User: The site to be bound here is chemically mixed. Isoleucine, leucine and alanine side chains that favor nonpolar cover sit beside aspartates, an arginine and polar loops, so a binder has to bury the first group without leaving the second unsatisfied. The target is a DUF1330 domain-containing protein from bacteria, and the binder is an antibody Fv.
Target sequence: MAVYLIADVKVTDDAWISDYATNVHDIVHNHGGKYLSRSGNITTIEGEELGTTLLALLEFPSAEAVQAFVNDPAYAKYRQARQAGSISRFHIIDDTDAAGTIPYLPKG
Starting VH and VL: VH: EVKLVESGGGLVKPGGSLKLSCAASGFTYNDVGQSWVRQTADKRLEWVASINADGSTLYSGSVKGRFTISRDIARNILYLQMSSLRSEDTAMYYCARDLPFFDFMRYWGQGTLVTVSA VL: DVVVTQTPLSLPVSLGDQASISCRSSQSLVDSLGINNLEWYLQKPGQSPKLLIYKASKLASGVPDRFSGSGSGTDFTLKISRVEAEDLGVYYCFQRGETTHTFGGGTKLEIK

Modelled complex:
Amino acid sequence: MAVYLIADVKVTDDAWISDYATNVHDIVHNHGGKYLSRSGNITTIEGEELGTTLLALLEFPSAEAVQAFVNDPAYAKYRQARQAGSISRFHIIDDTDAAGTIPYLPKG
Amino acid sequence: EVKLVESGGGLVKPGGSLKLSCAASGFTYNDVGQSWVRQTADKRLEWVASINADGSTLYSGSVKGRFTISRDIARNILYLQMSSLRSEDTAMYYCARDLPFFDFMRYWGQGTLVTVSA
Amino acid sequence: DVVVTQTPLSLPVSLGDQASISCRSSQSLVDSLGINNLEWYLQKPGQSPKLLIYKASKLASGVPDRFSGSGSGTDFTLKISRVEAEDLGVYYCFQRGETTHTFGGGTKLEIK
Repeated sequence: MAVYLIADVKVTDDAWISDYATNVHDIVHNHGGKYLSRSGNITTIEGEELGTTLLALLEFPSAEAVQAFVNDPAYAKYRQARQAGSISRFHIIDDTDAAGTIPYLPKG
Repeated sequence: EVKLVESGGGLVKPGGSLKLSCAASGFTYNDVGQSWVRQTADKRLEWVASINADGSTLYSGSVKGRFTISRDIARNILYLQMSSLRSEDTAMYYCARDLPFFDFMRYWGQGTLVTVSA
Repeated sequence: DVVVTQTPLSLPVSLGDQASISCRSSQSLVDSLGINNLEWYLQKPGQSPKLLIYKASKLASGVPDRFSGSGSGTDFTLKISRVEAEDLGVYYCFQRGETTHTFGGGTKLEIK
């Protein structure tokens, strides 16, 4: 069972990026999470461009692990710096298939 | 506060050698591309050399075989070893550093002047 | 080598005017991901160059939205919708290639 965090970060001030990039992945790891991607190489294949700067995909063992990461005091200064220097949209989704037709996913 | 400071410029005779340094301070993420860019008196900008995050190097045709870009990761210093200098190498030499996750020159120093004259 | 050619070499304007600068490449700048690897830099008098635009059309952080970049392949344009005094200086396009990188010759934006 996995939960995916989708982080859409439109950078408005880049002063926070170096410190965030250096330190946050260890905090994610301490909560059982890992980065699947953290990239500015965004190519629109269909539809409108996202109009964003960075996308990150993270995997966590549960929604509770995501909440523990987000609320970790060790993350707080990095979260605040990111929020001050970006327009960020963080969403989680589970590993289920709403239609129940994909054989390797549970029905949600 | 982040800062790049070039040093090592000066007056040198044709055929001579010079080693430029660029000291970086205040950066917490150092796995980024870095470049040397020079500006001649007529204000033209010329890309000289780059070292990518993976350590691979690229050189302009005008300096390939004569210049070597290198770095000291532990001390956060970028170098340009210049050999077989010509009058055409006279310029202000800037170091530049990429933003993490991007391939563009976000941070620049103030430059160091190299004059190649008999 | 990839050659990039800027026009005009000098662009006199009045404050508040629209300005447009062209950059033409001898080869397509589109990479295997469909990205146009062209950048625009401004060098104000007495300063180092500063990034304005990357990937042909993406505004660098902190750059005012009166700046815009457009174009694809070999033909690229930088536009300033309303020129302000702080926009004066020399504009350079820059192509980022796999083996070499190249600046254009520069365009001086100045008060007429």
What is known about the starting complex?

Model: All structures and effects discussed here are calculated from modelled interfaces, and none is measured. Numbering runs sequentially along each chain. The starting design is the first template, and its modelled placement on the target is too uncertain to assign contacts.

User: Take S61→K in CDR-L2 of VL first. What does it do?

Model: S61 has no reliable contact to lose. The variant is predicted to impair binding, so the template stays as it is. K61 has no dependable contacts either, so the model offers no structural reason.

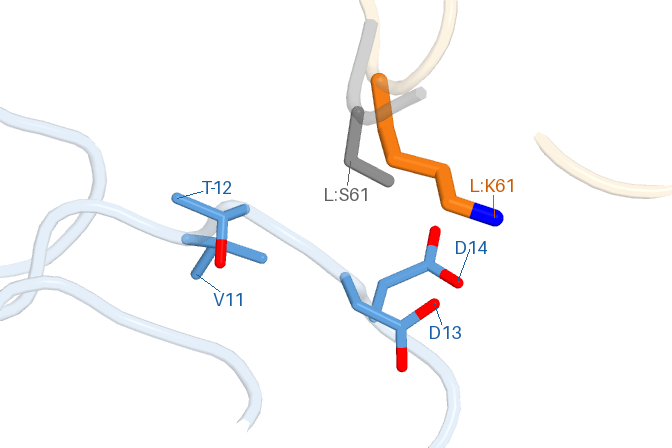
VL S61→K, with the old side chain in gray, the new one in orange and target residues V11, T12, D13 and D14 in blue. Each close-up shows one of several predicted models, with close polar atoms joined by dashes; some don't hold up in repeat predictions, and the text doesn't count them.

User: And P100→A in CDR-H3 of VH?

Model: P100 also lacks an assigned contact in this template. The predicted effect is negative, and the mutation is dropped. Alanine is smaller and less rigid than proline, which may matter to the loop, but no contact confirms it.

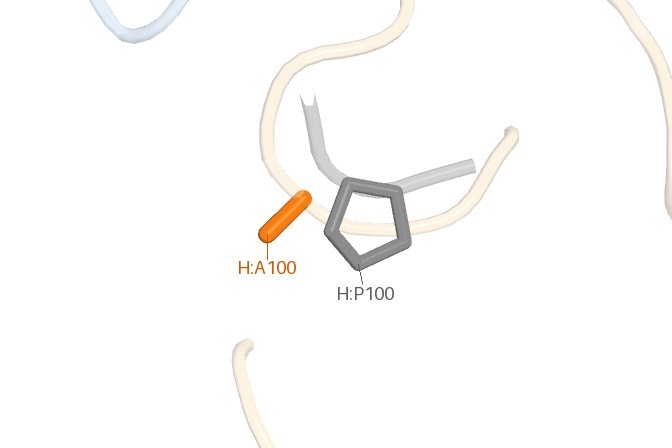
VH P100→A, with the old binder laid onto the new pose; no target residue is close enough to be drawn.

User: What about two VH mutations together, Y29→D in CDR-H1 and L99→Q in CDR-H3?

Model: Neither original residue has a trustworthy contact. This variant is expected to be a weaker binder, and the template is kept. D29 brings a negative charge to a site that already holds aspartates, a possible drawback, but the pair can't be separated.

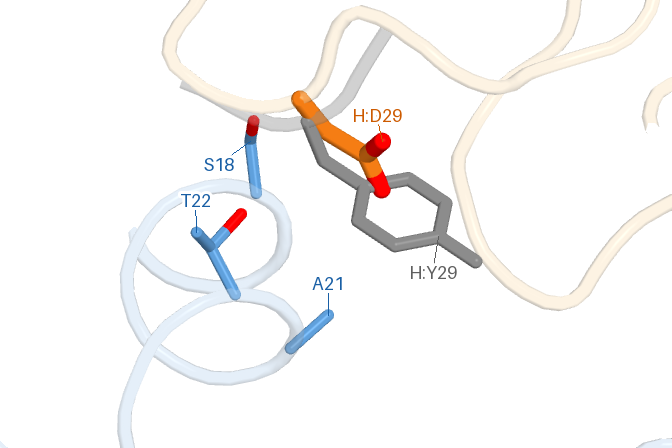
VH Y29→D, with target residues S18, A21 and T22.

User: Next is L33→F in CDR-L1 of VL. Does the larger ring change anything?

Model: L33 starts without an assigned contact. The mutation is predicted to improve binding by a large margin, and the variant becomes the new template. The model now settles on a defined placement, in which F33 lies against the target's N41 and T43 while its backbone hydrogen-bonds to T43. The aromatic ring probably offers more surface to this polar loop than leucine does.

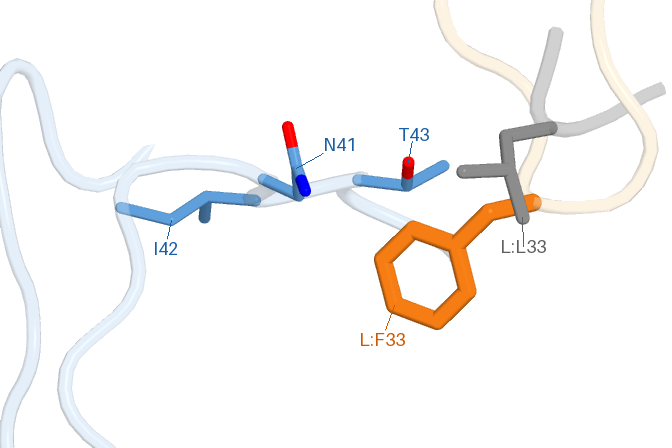
VL L33→F, with target residues N41, I42 and T43.

User: With F33 in place, what does R106→S in CDR-H3 of VH do?

Model: In this template, R106 forms a salt bridge with the target's D14 and packs against it. The mutation is predicted to be strongly deleterious, so R106 stays. S106 has no dependable contact. Serine is short and uncharged, so it can't replace the salt bridge, which is the likely reason.

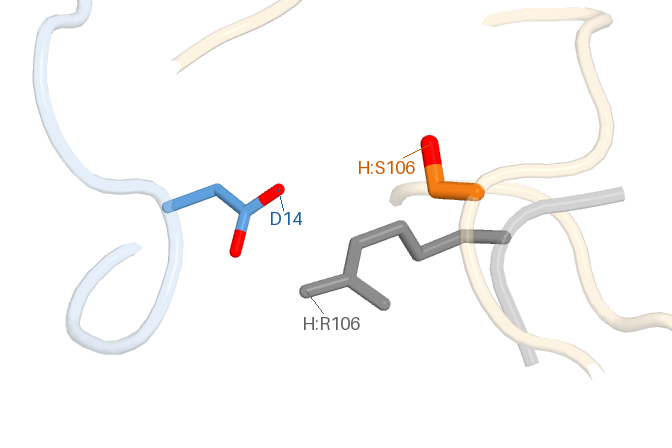
VH R106→S, with target residue D14.

User: I35→V in CDR-L1 of VL is a much gentler mutation. How does it fare?

Model: I35 packs against the target's N41. Even so, the variant is expected to be a much weaker binder, and the template is unchanged. V35 keeps no reliable contact. Valine is slightly smaller, but one lost contact hardly accounts for so large an effect.

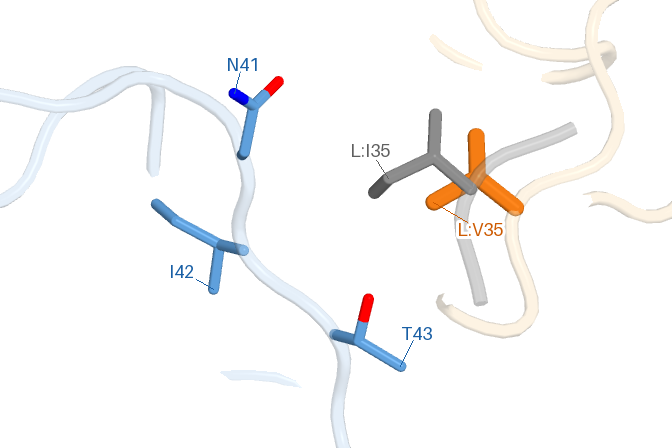
VL I35→V, with target residues N41, I42 and T43.

User: Now K55→A in CDR-L2 of VL?

Model: The K55 side chain hydrogen-bonds to the backbone of the target's G40 and to N41. Removing it is predicted to impair binding severely, and the mutation is not carried forward. A55 makes no assigned contact, as expected of a side chain that can't hydrogen-bond.

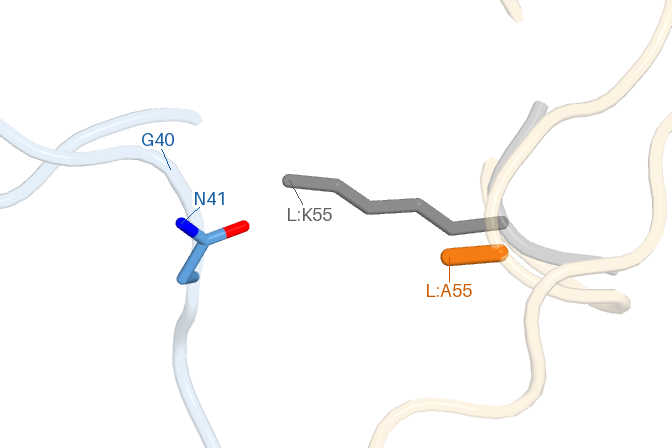
VL K55→A, with target residues G40 and N41.

User: Does K55→G at the same position behave differently?

Model: The same two hydrogen bonds, to G40 and N41, are at stake. Again the predicted effect is strongly negative, and K55 remains. G55 has no side chain to restore them, so both variants fit the idea that this loop needs a polar partner with reach.

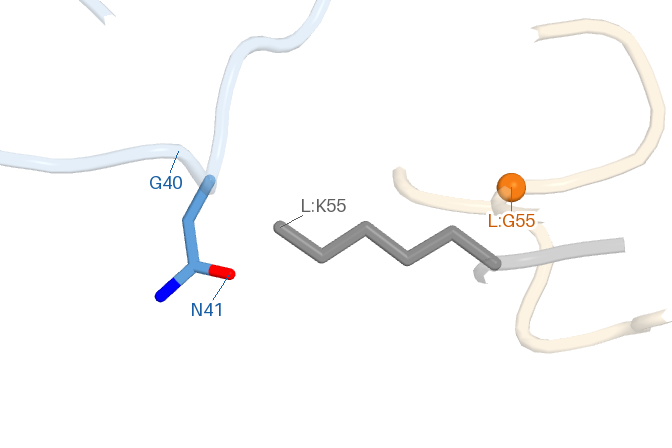
VL K55→G, with target residues G40 and N41.

User: Back to CDR-H3 of VH: what happens with F102→L?

Model: F102 packs on the target's T53 and L54. Replacing it is predicted to be beneficial, and this variant is the template from here on. L102 covers the same two residues. Elsewhere, VH P100 gains I17 and VL S61 gains T12, while VH F101 loses L54 and S61 loses its contacts with D14, including a hydrogen bond. Leucine may simply fit with less bulk, though the mixed gains and losses don't settle it.

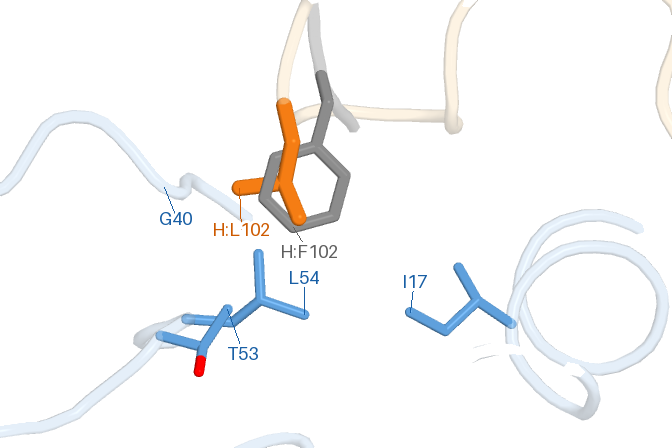
VH F102→L, with target residues I17, G40, T53 and L54.

User: Then a VH pair, T28→L in CDR-H1 with L99→N in CDR-H3?

Model: T28 packs on the target's D19 and hydrogen-bonds to it, and its backbone hydrogen-bonds to T22. L99 packs on D14. Together the mutations are predicted to be highly deleterious, so both are rejected. Neither new residue has a reliable contact. Leucine's side chain can't hydrogen-bond to D19, a plausible part of the loss, but L99→N may contribute as much.

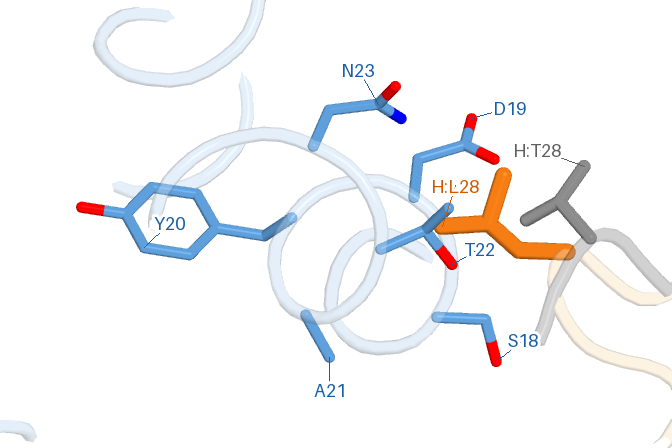
VH T28→L, with the variant laid onto the earlier design's pose and target residues S18, D19, Y20, A21, T22 and N23.

User: Y54→Q in VL is a framework mutation. Does it matter?

Model: Y54 only grazes the target's T53. Yet the variant is expected to be a far weaker binder, and the template holds. Q54 has no dependable contact. Glutamine lacks the aromatic ring, but so slight a contact doesn't explain the size of the effect.

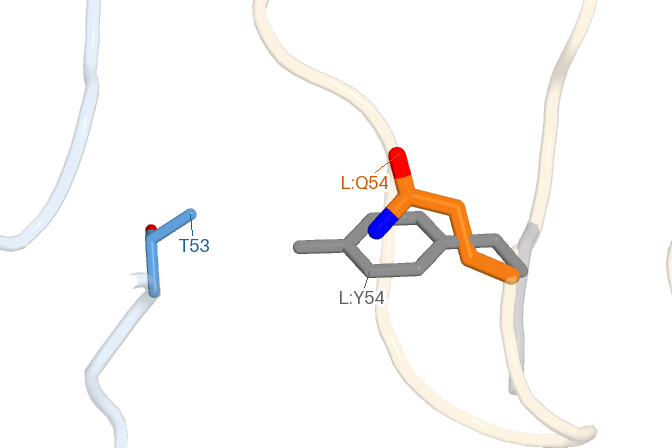
VL Y54→Q, with the variant laid onto the earlier design's pose and target residue T53.

User: What about P100→S and F101→K together in CDR-H3 of VH?

Model: P100 packs on the target's I17, and F101 covers I17, A21 and R38. The pair is predicted to impair binding greatly, so neither mutation is kept. Both new residues lack reliable contacts. K101 would put a positive charge near R38 and nonpolar neighbors, a likely mismatch, though the share due to S100 is unknown.

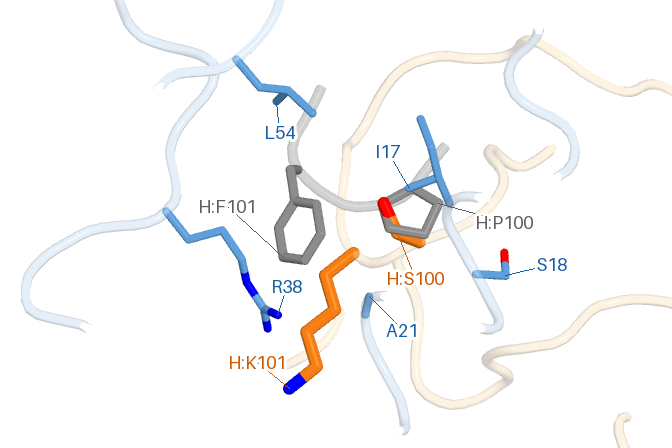
VH P100→S and F101→K, with the variant laid onto the earlier design's pose and target residues I17, S18, A21, R38 and L54.

User: And Y54→H with K55→H in VL?

Model: Y54 still just grazes T53, while the K55 side chain hydrogen-bonds to N41 and the backbone of G40. The predicted effect is negative and large, and the template keeps both residues. Neither histidine has an assigned contact. Histidine is shorter than lysine and may not reach the loop, but the two mutations aren't tested apart.

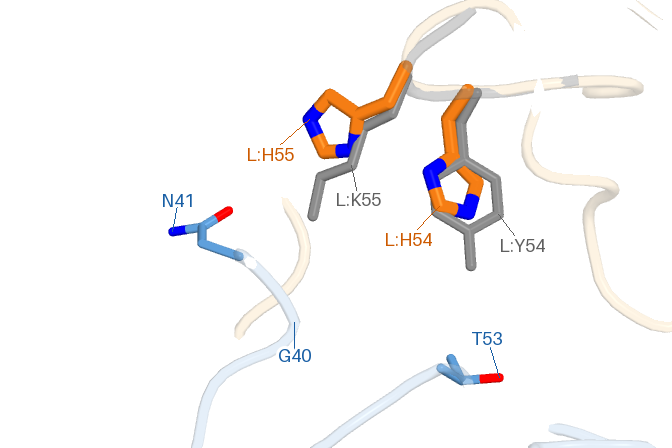
VL Y54→H and K55→H, with the variant laid onto the earlier design's pose and target residues G40, N41 and T53.

User: Returning to VH position 101, what does F101→L do alone?

Model: F101 packs on the target's I17, A21 and R38. This mutation is predicted to be beneficial, and it enters the template. L101 keeps A21 and R38 and adds L54, while its contact with I17 and that of P100 are lost. Leucine stays nonpolar with less bulk, which may suit this patch.

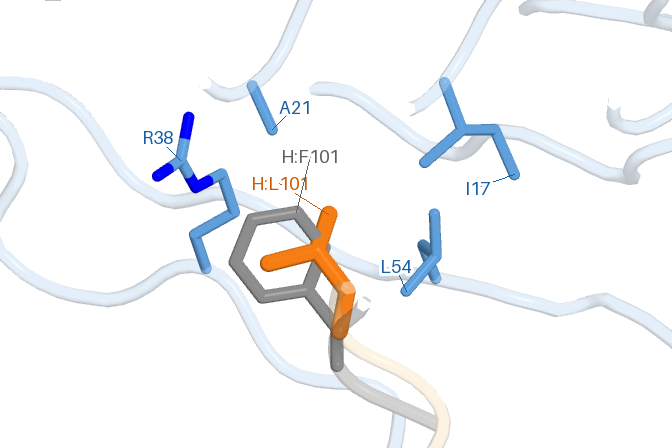
VH F101→L, with target residues I17, A21, R38 and L54.

User: Now P100→M in CDR-H3 of VH, combined with K58→R in CDR-L2 of VL?

Model: P100 now packs on the target's S18, and K58 barely reaches T52. The variant is expected to be a stronger binder and replaces the template. M100 covers S18 and A21, the R58 side chain hydrogen-bonds to the backbone of I42, and VH T28 gains a hydrogen bond to S18. Methionine's longer nonpolar chain may explain the added A21 contact, but the benefit can't be divided between the two mutations.

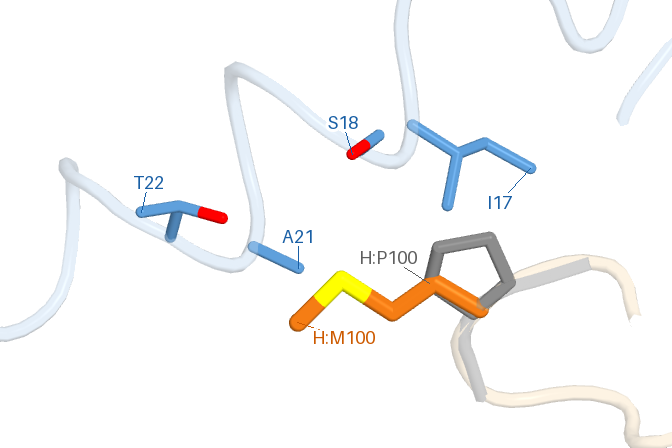
VH P100→M, with target residues I17, S18, A21 and T22.

User: Which design stands at the end?

Model: The last template is the overall best, predicted to be a far stronger binder than the start. It carries P100→M, F101→L and F102→L in VH, and L33→F and K58→R in VL.
Final VH and VL: VH: EVKLVESGGGLVKPGGSLKLSCAASGFTYNDVGQSWVRQTADKRLEWVASINADGSTLYSGSVKGRFTISRDIARNILYLQMSSLRSEDTAMYYCARDLMLLDFMRYWGQGTLVTVSA VL: DVVVTQTPLSLPVSLGDQASISCRSSQSLVDSFGINNLEWYLQKPGQSPKLLIYKASRLASGVPDRFSGSGSGTDFTLKISRVEAEDLGVYYCFQRGETTHTFGGGTKLEIK

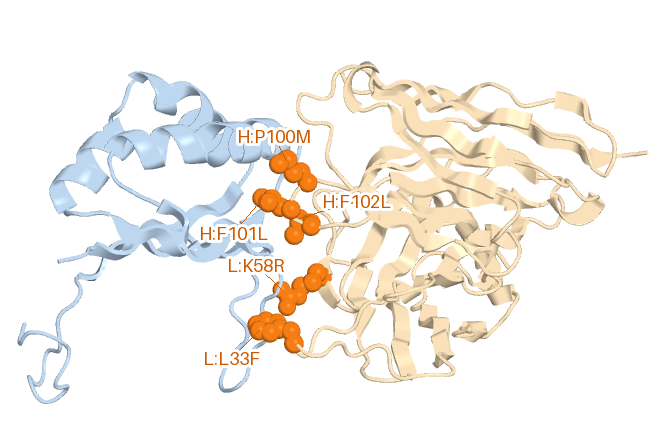
The whole final complex, with the target in pale blue, the binder in pale orange and the side chains that differ from the start as orange spheres.

User: What, then, does this target want from a binder?

Model: The predictions favor a nonpolar CDR-H3 tip in VH. L101 and L102 cover I17, A21, R38, T53 and L54, and leucine is preferred to phenylalanine at both positions. M100 adds cover over S18 and A21, though its benefit is not separated from that of R58. Lysine at 101 looks like something to avoid, with the doubt that it was tested only alongside S100.

Beside that tip, R106 should keep its positive charge for D14. T28 and L99 are best left alone, although their replacements were only tested in combinations.

In VL, position 33 favors an aromatic ring against N41, with the backbone bonding to T43, and I35 is best kept even against valine. K55 tolerates neither alanine nor glycine, and histidine fails there alongside Y54→H. It makes no assigned contact in the final model, so its role there is less clear. Y54 is also worth keeping, for reasons its contacts don't show. R58 offers a hydrogen bond to the backbone of I42, while S61 sits against V11 and T12, where the predictions disfavor lysine.